# Fitting a nanobody to a nucleotidyltransferase domain

The surface covered by this nanobody ran along a helix, across a neighbouring strand and into nearby loops, mixing exposed hydrophobic side chains with polar and acidic ones. It belonged to a polymerase beta nucleotidyltransferase domain-containing protein from Candidatus Roizmanbacteria.

Target sequence: MYIGPFYFDTKEIFGKYPEVKLVYFFGSQAEGKAGPMSDYDFAIYFDEKTPKQKRFDLILKLNGILTSLFKTNQVDIVTLNDDVGSLLKYQAIKGKLIYHVEPYKMIAEPQVLNEYFDFQVFSKQHNL

Starting nanobody (VHH, 118 residues): QVQLVESGGGLVQAGGSLRLSCAASRSNVRIKVMGWYRQAPGKQRELVADITRLGSKRYADSVKGRFTIARDNAKNTAYLQMNSLKPEDTAVYYCNAIRFAGGKESLWGQGTQVTVSS

Computed backbone of the complex, before any changes:
């Protein structure tokens, strides 16, 4: 697939890592609101058995690969497996699913949606 | 050139708290990972905690539940809140930052002494 002027072979890049099950592309670049200071934001869902240290190492390795590919340091990666905030994870899954392995979409997205809507219910109950 | 400026160490009694800070000298440089390693005399340097820009974190098993890492991306600054300190936490704490600048570059601070007395 193309992201701006860059060809992006998602199977070649992410398929090398069996721990990687879903990848979303989101944020301003994914929404067509890109400018010179825009971010390339990616969210990764890893196999649940992947140790947290291994996930962190893969995030860093893939950040380096993507930084080189897009020729910019404006690349960030978040994992959907971590407690990084329900709004951020919700925004990620509303982006473009650019790589996936069955059946992981049906596993991860309901968890993210449930976490997000539980927070919305809590906020409404306490202060609107 | 990007340098790391560390602060917040010192002497504290067991059970006490300290907060370490580490700031990159340039706020407009993208730092992918910020964190701390520590080294006690005669021991190997070990990871304490680190954090990515979007909030993915690692902690050493020995500090989980007692230490909290955070970062302010606008200031390129990381913070390590160290609670319930033990004499075993006594070490020099080194800030570490990772960036990509024509390749992976690992930056280190000068080190901050943390001493926990019993």
């Amino acid at each position: 697939m193309y992201i701006g002027p860059f060809y992006f072979d998602t199977k070649e890049i992410f398929g090398k890592y069996p721990e990687v099950k879903l990848v979303y592309f989101f944020g301003s670049q994914a929404e067509g609101k890109a400018g010179p200071m825009s971010d390339y934001d990616f969210a990764i869902y890893f196999d649940e058995k992947t140790p947290k240290q291994k996930r962190f190492d893969l995030i860093l390795k893939l950040n380096g690969i993507l930084t080189s590919l897009f020729k910019t340091n404006q690349v960030d990666i978040v994992t959907l497996n971590d407690d990084v905030g329900s709004l951020l994870k919700y925004q990620a899954i509303k982006g473009k699913l650019i790589y996936h392995v069955e059946p992981y979409k049906m596993i991860a997205e309901p968890q993210v949606l449930n976490e997000y809507f539980d927070f919305q219910v809590f906020s409404k109950q306490h202060n609107l | 050139q990007v340098q790391l400026v560390e602060s917040g160490g010192g002497l504290v009694q067991a059970g006490g708290s300290l907060r370490l800070s580490c700031a990159a000298s340039r706020s407009n440089v993208r730092i992918k990972v910020m964190g701390w390693y520590r080294q006690a005399p005669g021991k190997q340097r070990e990871l304490v905690a680190d954090i990515t820009r979007l909030g993915s974190k690692r902690y050493a098993d020995s500090v989980k539940g007692r230490f909290t890492i955070a970062r302010d991306n606008a200031k390129n600054t990381a913070y390590l809140q160290m609670n319930s300190l033990k004499p075993e936490d006594t070490a020099v704490y080194y800030c570490n930052a990772i960036r990509f600048a024509g390749g992976k570059e690992s930056l280190w601070g000068q080190g901050t002494q943390v001493t926990v007395s019993s």

The target's helix offered Phe56, Ile59 and Leu60, its strand Asp76, Val78 and Thr79, and its loops Asp39, Asn73 and Gln74. Numbering is sequential along each chain and follows no antibody scheme.

All structures and outcomes here were computed, and none was measured. At each step, a script mutated the best design so far, called the incumbent.

## 1. S56K, K57E and I98L

In the binder's CDR2, Ser56 and Lys57 only grazed the target, around Phe56 and Asp82. In CDR3, Ile98 rested on the target's Leu60. My read on the prediction for these three mutations was a large loss in affinity.

The variant could not be placed reliably on the target, so no new contacts could be read and no single mutation blamed. The starting design remained the incumbent.

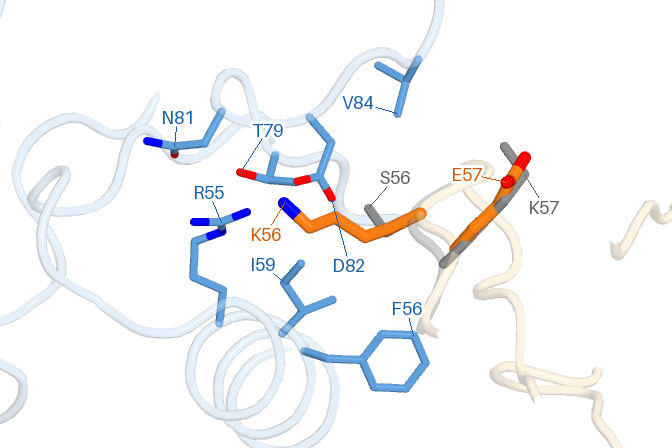
S56K and K57E laid onto the incumbent's pose near target Phe56, Thr79 and Asp82, with old side chains gray, new ones orange and target residues blue. Only one of the repeated predictions is pictured each time, with dashes for its possible hydrogen bonds; a bond that most other predictions lack is treated as absent in the text.

## 2. G55Q

Gly55 in CDR2 made only glancing contact with the target's Val84. G55Q was evaluated for its effect on binding, and the computed call was unfavorable.

Gln55 was just as marginal against Val84, so the contacts did not explain the loss. Glycine allows backbone shapes that other residues adopt poorly, and the loop may have needed that freedom.

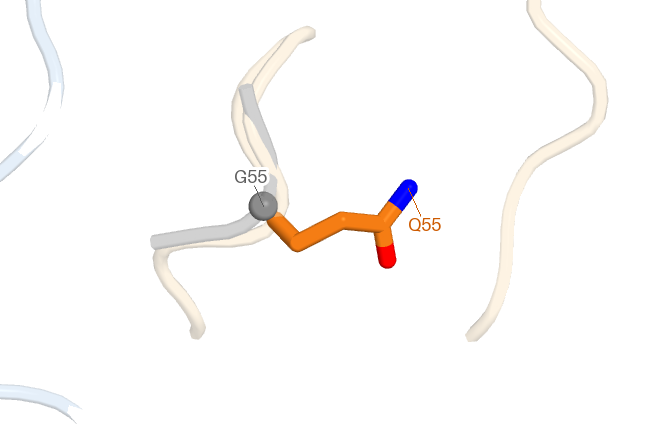
G55Q in close-up, with no target residue near enough to be drawn.

## 3. L54V

Leu54 in CDR2 lay against Asp76 and Val78 on the target's strand. Grafting L54V onto the incumbent left its predicted grip about the same.

Valine reached both partners, which suggested that a shorter hydrophobic side chain sufficed. Elsewhere, gains and losses were mixed: binder Ser56 gained a hydrogen bond to target Asp82, for example, while binder Phe100 came off target Leu60. The mutation was not kept.

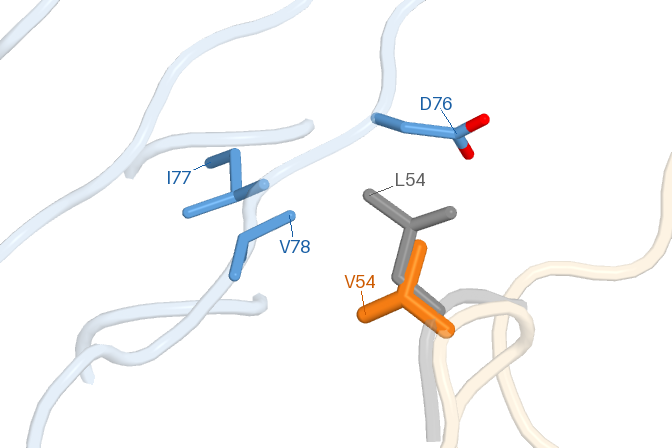
L54V beside target Asp76, Ile77 and Val78.

## 4. F100R

Phe100 in CDR3 covered the target's Leu60, Asn63 and Gly64, and its backbone hydrogen-bonded to target Asn73. Our model estimated that F100R did not appreciably change binding.

Arg100 left the helix and leaned on Asn73, which now hydrogen-bonded to the backbone of binder Arg99. Binder Ile98 and Val33 also lost packing on the helix. The new contacts around Asn73 plausibly offset those losses, and Phe100 stayed.

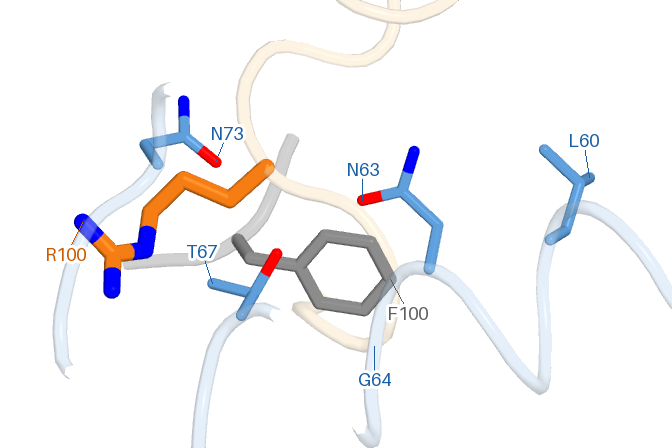
F100R with target Leu60, Asn63, Gly64, Thr67 and Asn73.

## 5. F100M

The same binder ring, lying on the target's helix, was next exchanged for flexible, uncharged methionine. With F100M, predicted affinity held.

Met100 also settled against target Asn73, and binder Arg99 again supplied the backbone hydrogen bond. Since charged and nonpolar replacements behaved alike, reach probably mattered more here than charge or aromaticity. The incumbent was unchanged.

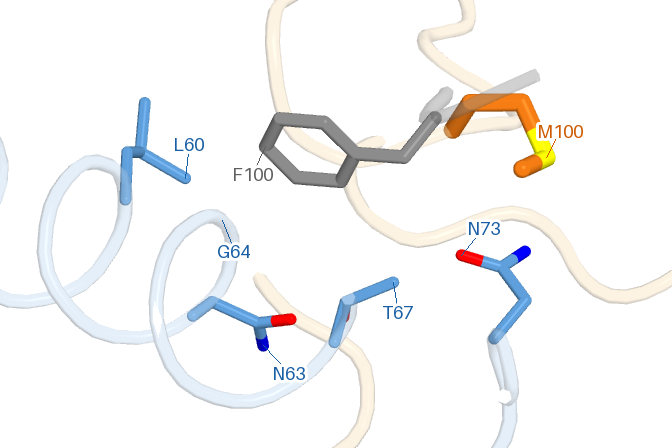
F100M near target Leu60, Asn63 and Asn73.

## 6. R53L, K57L and F100L

Binder Arg53 formed a salt bridge with target Asp76, binder Lys57 sat at the fringe of the interface, and binder Phe100 lay on the helix. If I had to sum up the prediction for three leucines in their place, it would be much worse.

No dependable pose emerged, and the variant was dropped. Leucine cannot pair with a carboxylate, which made R53L a reasonable suspect, but it was never tested alone.

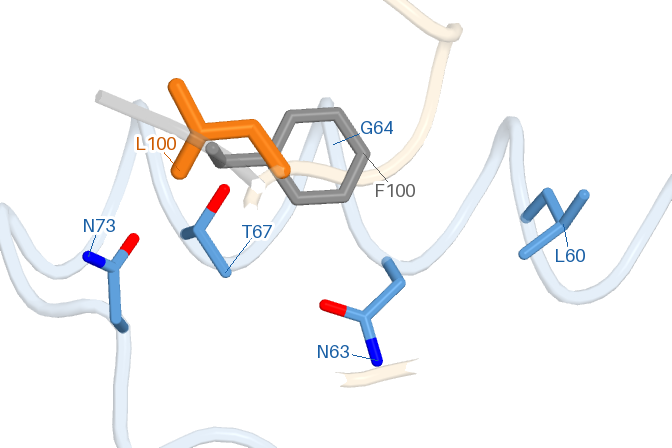
F100L with target Leu60, Asn63, Gly64 and Asn73.

## 7. R30Y, L54N and R58F

Arg30 in CDR1 formed salt bridges with target Asp39 and Asp76. In CDR2, Leu54 rested on the strand, while Arg58 lay along target Gln53 and Phe56 and paired with Asp57. My read here was a steep fall in predicted affinity.

The model found no convincing placement, and the incumbent stood. Removing positive charges and a hydrophobic contact together probably cost too much, though the contributions could not be separated.

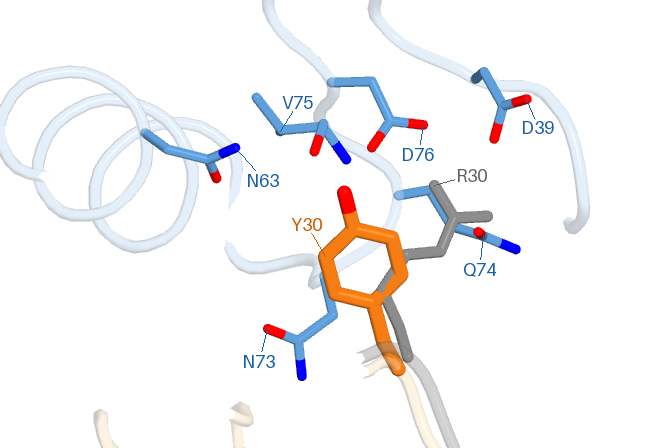
R30Y laid onto the incumbent's pose near target Asp39, Gln74 and Asp76.

## 8. S56M

The binder's small Ser56 skimmed a largely hydrophobic patch between helix and strand, including target Phe56, Ile59, Val78 and Thr79. When S56M was evaluated, the call on predicted binding was favorable.

Met56 fitted against target Lys52, Arg55, Phe56 and Thr79, and the backbone of binder Lys57 gained a hydrogen bond to target Lys52. Methionine probably filled space that serine had left open. Lysine and arginine can be good neighbours for it, because their charges sit at the ends of hydrocarbon stems. This variant became the incumbent.

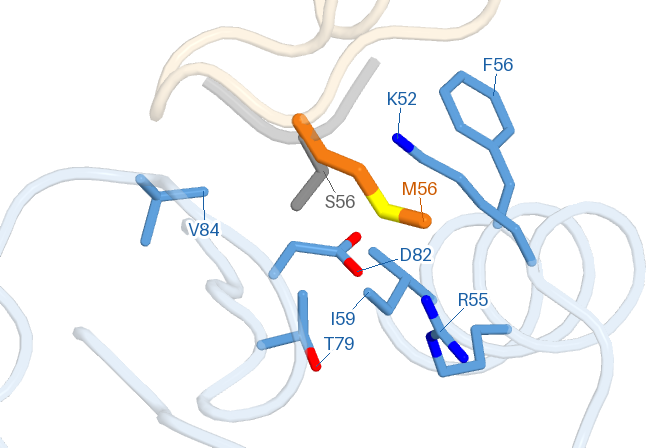
S56M among target Lys52, Arg55, Phe56 and Thr79.

## 9. R30M, D50S and F100Y

Binder Arg30 paired with target Asp39 and Asp76, binder Asp50 touched target Phe56, and binder Phe100 covered the helix near target Gly64. Grafting these mutations onto the incumbent loosened its modelled grip.

Met30 still lay against target Asn73 and Gln74 but made no salt bridges, and Ser50 scarcely reached Phe56. Tyr100 kept the ring's contacts and added a hydrogen bond to the backbone of target Leu60. The losses at the first two positions were the likelier cause, although this step could not assign blame. None of the three was kept.

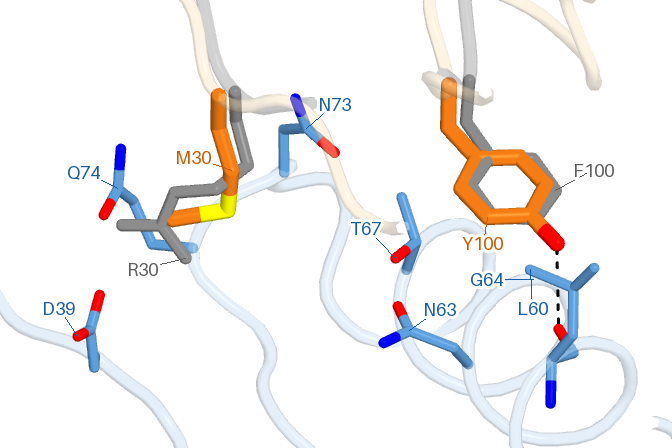
F100Y and R30M with target Asp39, Leu60, Asn63, Asn73 and Gln74.

## 10. K104R

Lys104 in CDR3 only brushed the target's Leu60. Our model estimated that K104R made no real difference to binding.

Arg104 did rest against Leu60, so a closer contact was not automatically a better one. Any benefit may have been spent on restraining a long, flexible side chain. The incumbent kept lysine.

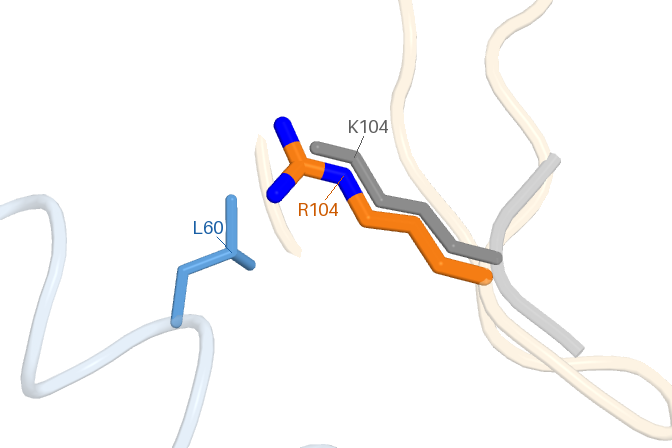
K104R beside target Leu60.

## 11. R58K

In the incumbent, binder Arg58 hydrogen-bonded to target Gln53, lay against Gln53 and Phe56, and formed a salt bridge with Asp57. As a result of R58K, predicted affinity decreased sharply.

Lys58 preserved the packing and the salt bridge but lost the hydrogen bond. Farther away, hydrogen bonding to target Asn73 shifted from binder Phe100 to CDR1. Arginine's flat guanidinium group, with several hydrogen-bond donors, may have offered something that charge alone could not, although the contacts only partly explained so large a drop. Arg58 stayed.

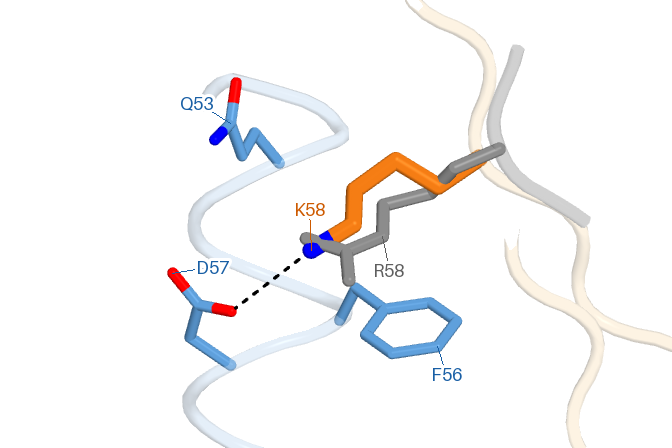
R58K with target Gln53, Phe56 and Asp57.

## 12. F100S

Binder Phe100, still on target Leu60, Asn63 and Gly64, was shortened to serine. In a word, the prediction for F100S was worse.

Ser100 hardly reached target Asn73, and binder Ile98 came off Leu60, although binder Ala101 gained contact with Asn63. Arginine and methionine had also given up the helix, but both could pack against Asn73 instead. Serine was probably too short to use either surface, and it was not adopted.

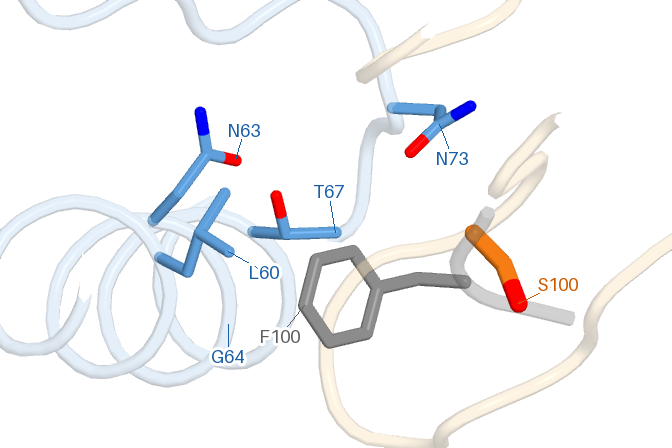
F100S near target Leu60, Gly64, Thr67 and Asn73.

## 13. R30L, K32L and R58N

Lys32 in CDR1 hydrogen-bonded to target Asn63 and to the backbone of Asn73 and Val75, while binder Arg30 and Arg58 held their salt bridges. My read on replacing all three was a large loss in expected affinity.

The variant had no trustworthy pose and was discarded. Stripping positively charged hydrogen-bond donors from both ends of the site plausibly removed what had oriented the nanobody, but the share due to Lys32 remained unknown.

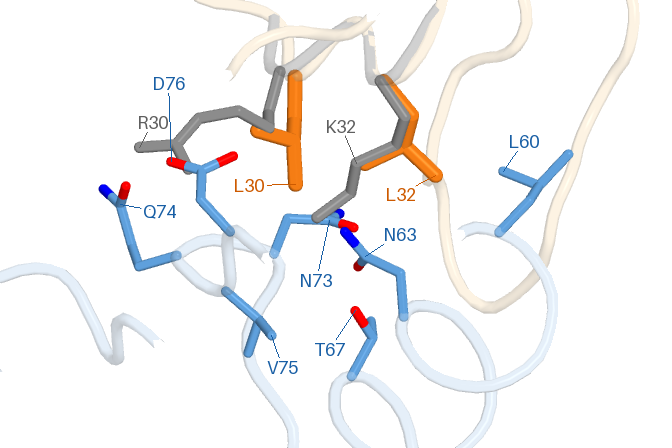
K32L and R30L laid onto the incumbent's pose near target Asn63, Asn73, Val75 and Asp76.

## 14. T52I, K57D and K104H

Binder Thr52 touched target Phe56, binder Lys57 hydrogen-bonded through its backbone to target Lys52, and binder Lys104 grazed target Leu60. The three mutations were evaluated together, and the computed call on binding was favorable.

Ile52 reached target Ile59 as well as Phe56. Asp57 kept the backbone bond, and its negative charge may have suited the nearby target lysine. His104 lay on Leu60 and hydrogen-bonded to its backbone, while binder Phe100 traded target Leu60 and Asn63 for Thr67. Any of the mutations could have helped, and none was isolated. All three joined Met56 in the new incumbent.

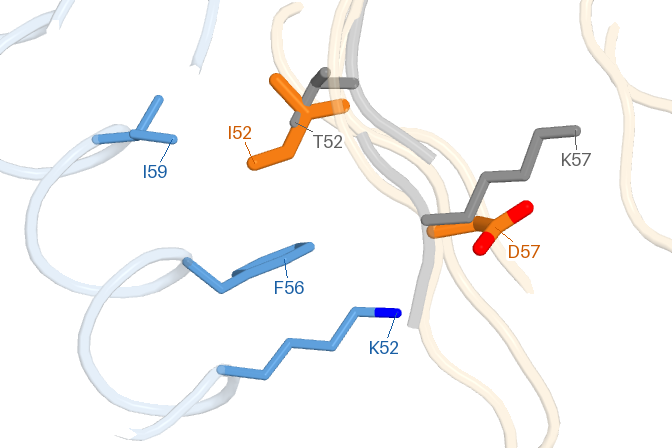
T52I and K57D with target Lys52, Phe56 and Ile59.

## 15. R30L

Binder Arg30 still bridged target Asp39 and Asp76 while lying along Asn73 and Gln74. Grafting R30L onto the incumbent weakened its predicted hold.

Leu30 retained the packing and gained a backbone hydrogen bond to Asn73, but the salt bridges vanished, as did some hydrogen bonding by binder Lys32 and His104. This single mutation suggested that the acidic patch needed a positive partner, consistent with the losses in steps 7, 9 and 13. Arg30 was retained.

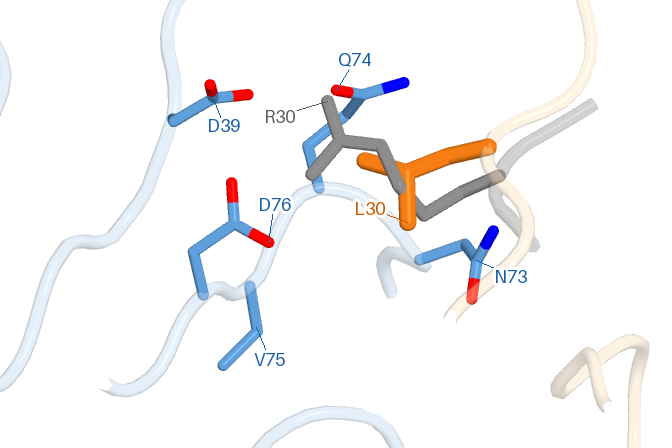
R30L beside target Asp39, Asn73, Gln74 and Asp76.

## 16. G55D

Binder Gly55, in faint contact with target Val84, was changed to aspartate. Our model estimated that G55D greatly diminished binding.

No reliable pose was available to explain this. As with glutamine, a side chain may have strained the loop, and a charge near the target's hydrophobic Val84 could have added a further penalty. Glycine stayed.

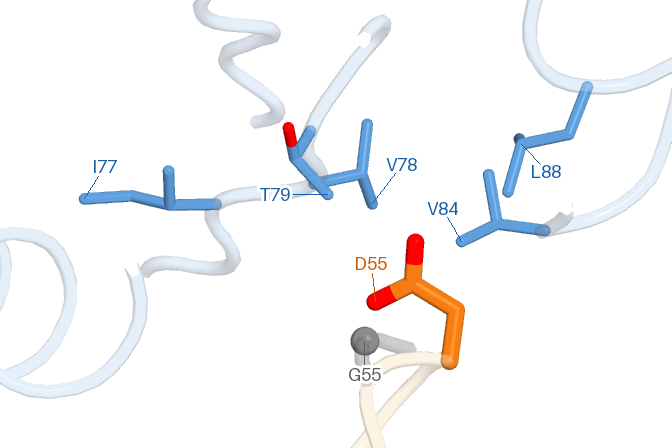
G55D near target Val78, Thr79, Val84 and Leu88.

## The final design and what the target wanted

The best design came from step 14 and carried T52I, S56M, K57D and K104H. It was predicted to be far better than the start, with moderate confidence in its modelled interface.

Final sequence: QVQLVESGGGLVQAGGSLRLSCAASRSNVRIKVMGWYRQAPGKQRELVADIIRLGMDRYADSVKGRFTIARDNAKNTAYLQMNSLKPEDTAVYYCNAIRFAGGHESLWGQGTQVTVSS

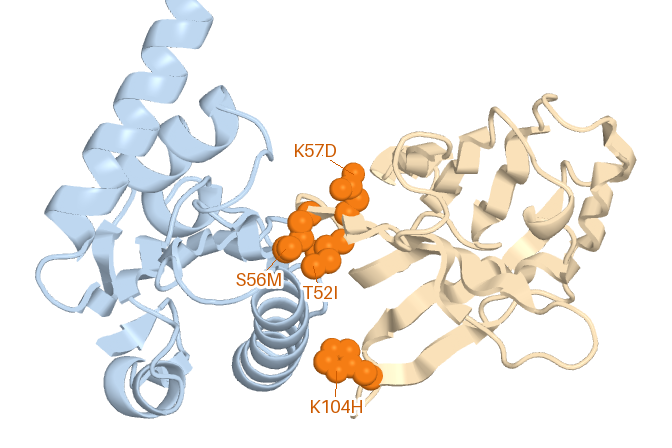
The whole final complex, with the target pale blue, the binder pale orange and the side chains that differ from the start as orange spheres.

The predictions favored hydrophobic cover for the target's Phe56, Ile59 and Leu60, supplied by binder Val33, Ile52, Met56 and Ile98, with His104 alongside. The clearest evidence was for a long nonpolar side chain at binder position 56, whereas Ile52, Asp57 and His104 were supported only as a group.

Around that centre, they favored positively charged hydrogen-bond donors: binder Arg30 facing target Asp39 and Asp76, and binder Arg58 facing target Gln53 and Phe56. Binder Lys32 and Arg53 fitted this pattern but were never mutated alone. Binder position 54 accepted leucine or valine, and position 100 accepted several large side chains.

The changes to avoid, by these predictions, were removing the charge at binder position 30, replacing Arg58 even with lysine, shrinking position 100 to serine, and giving Gly55 a side chain such as that of glutamine or aspartate.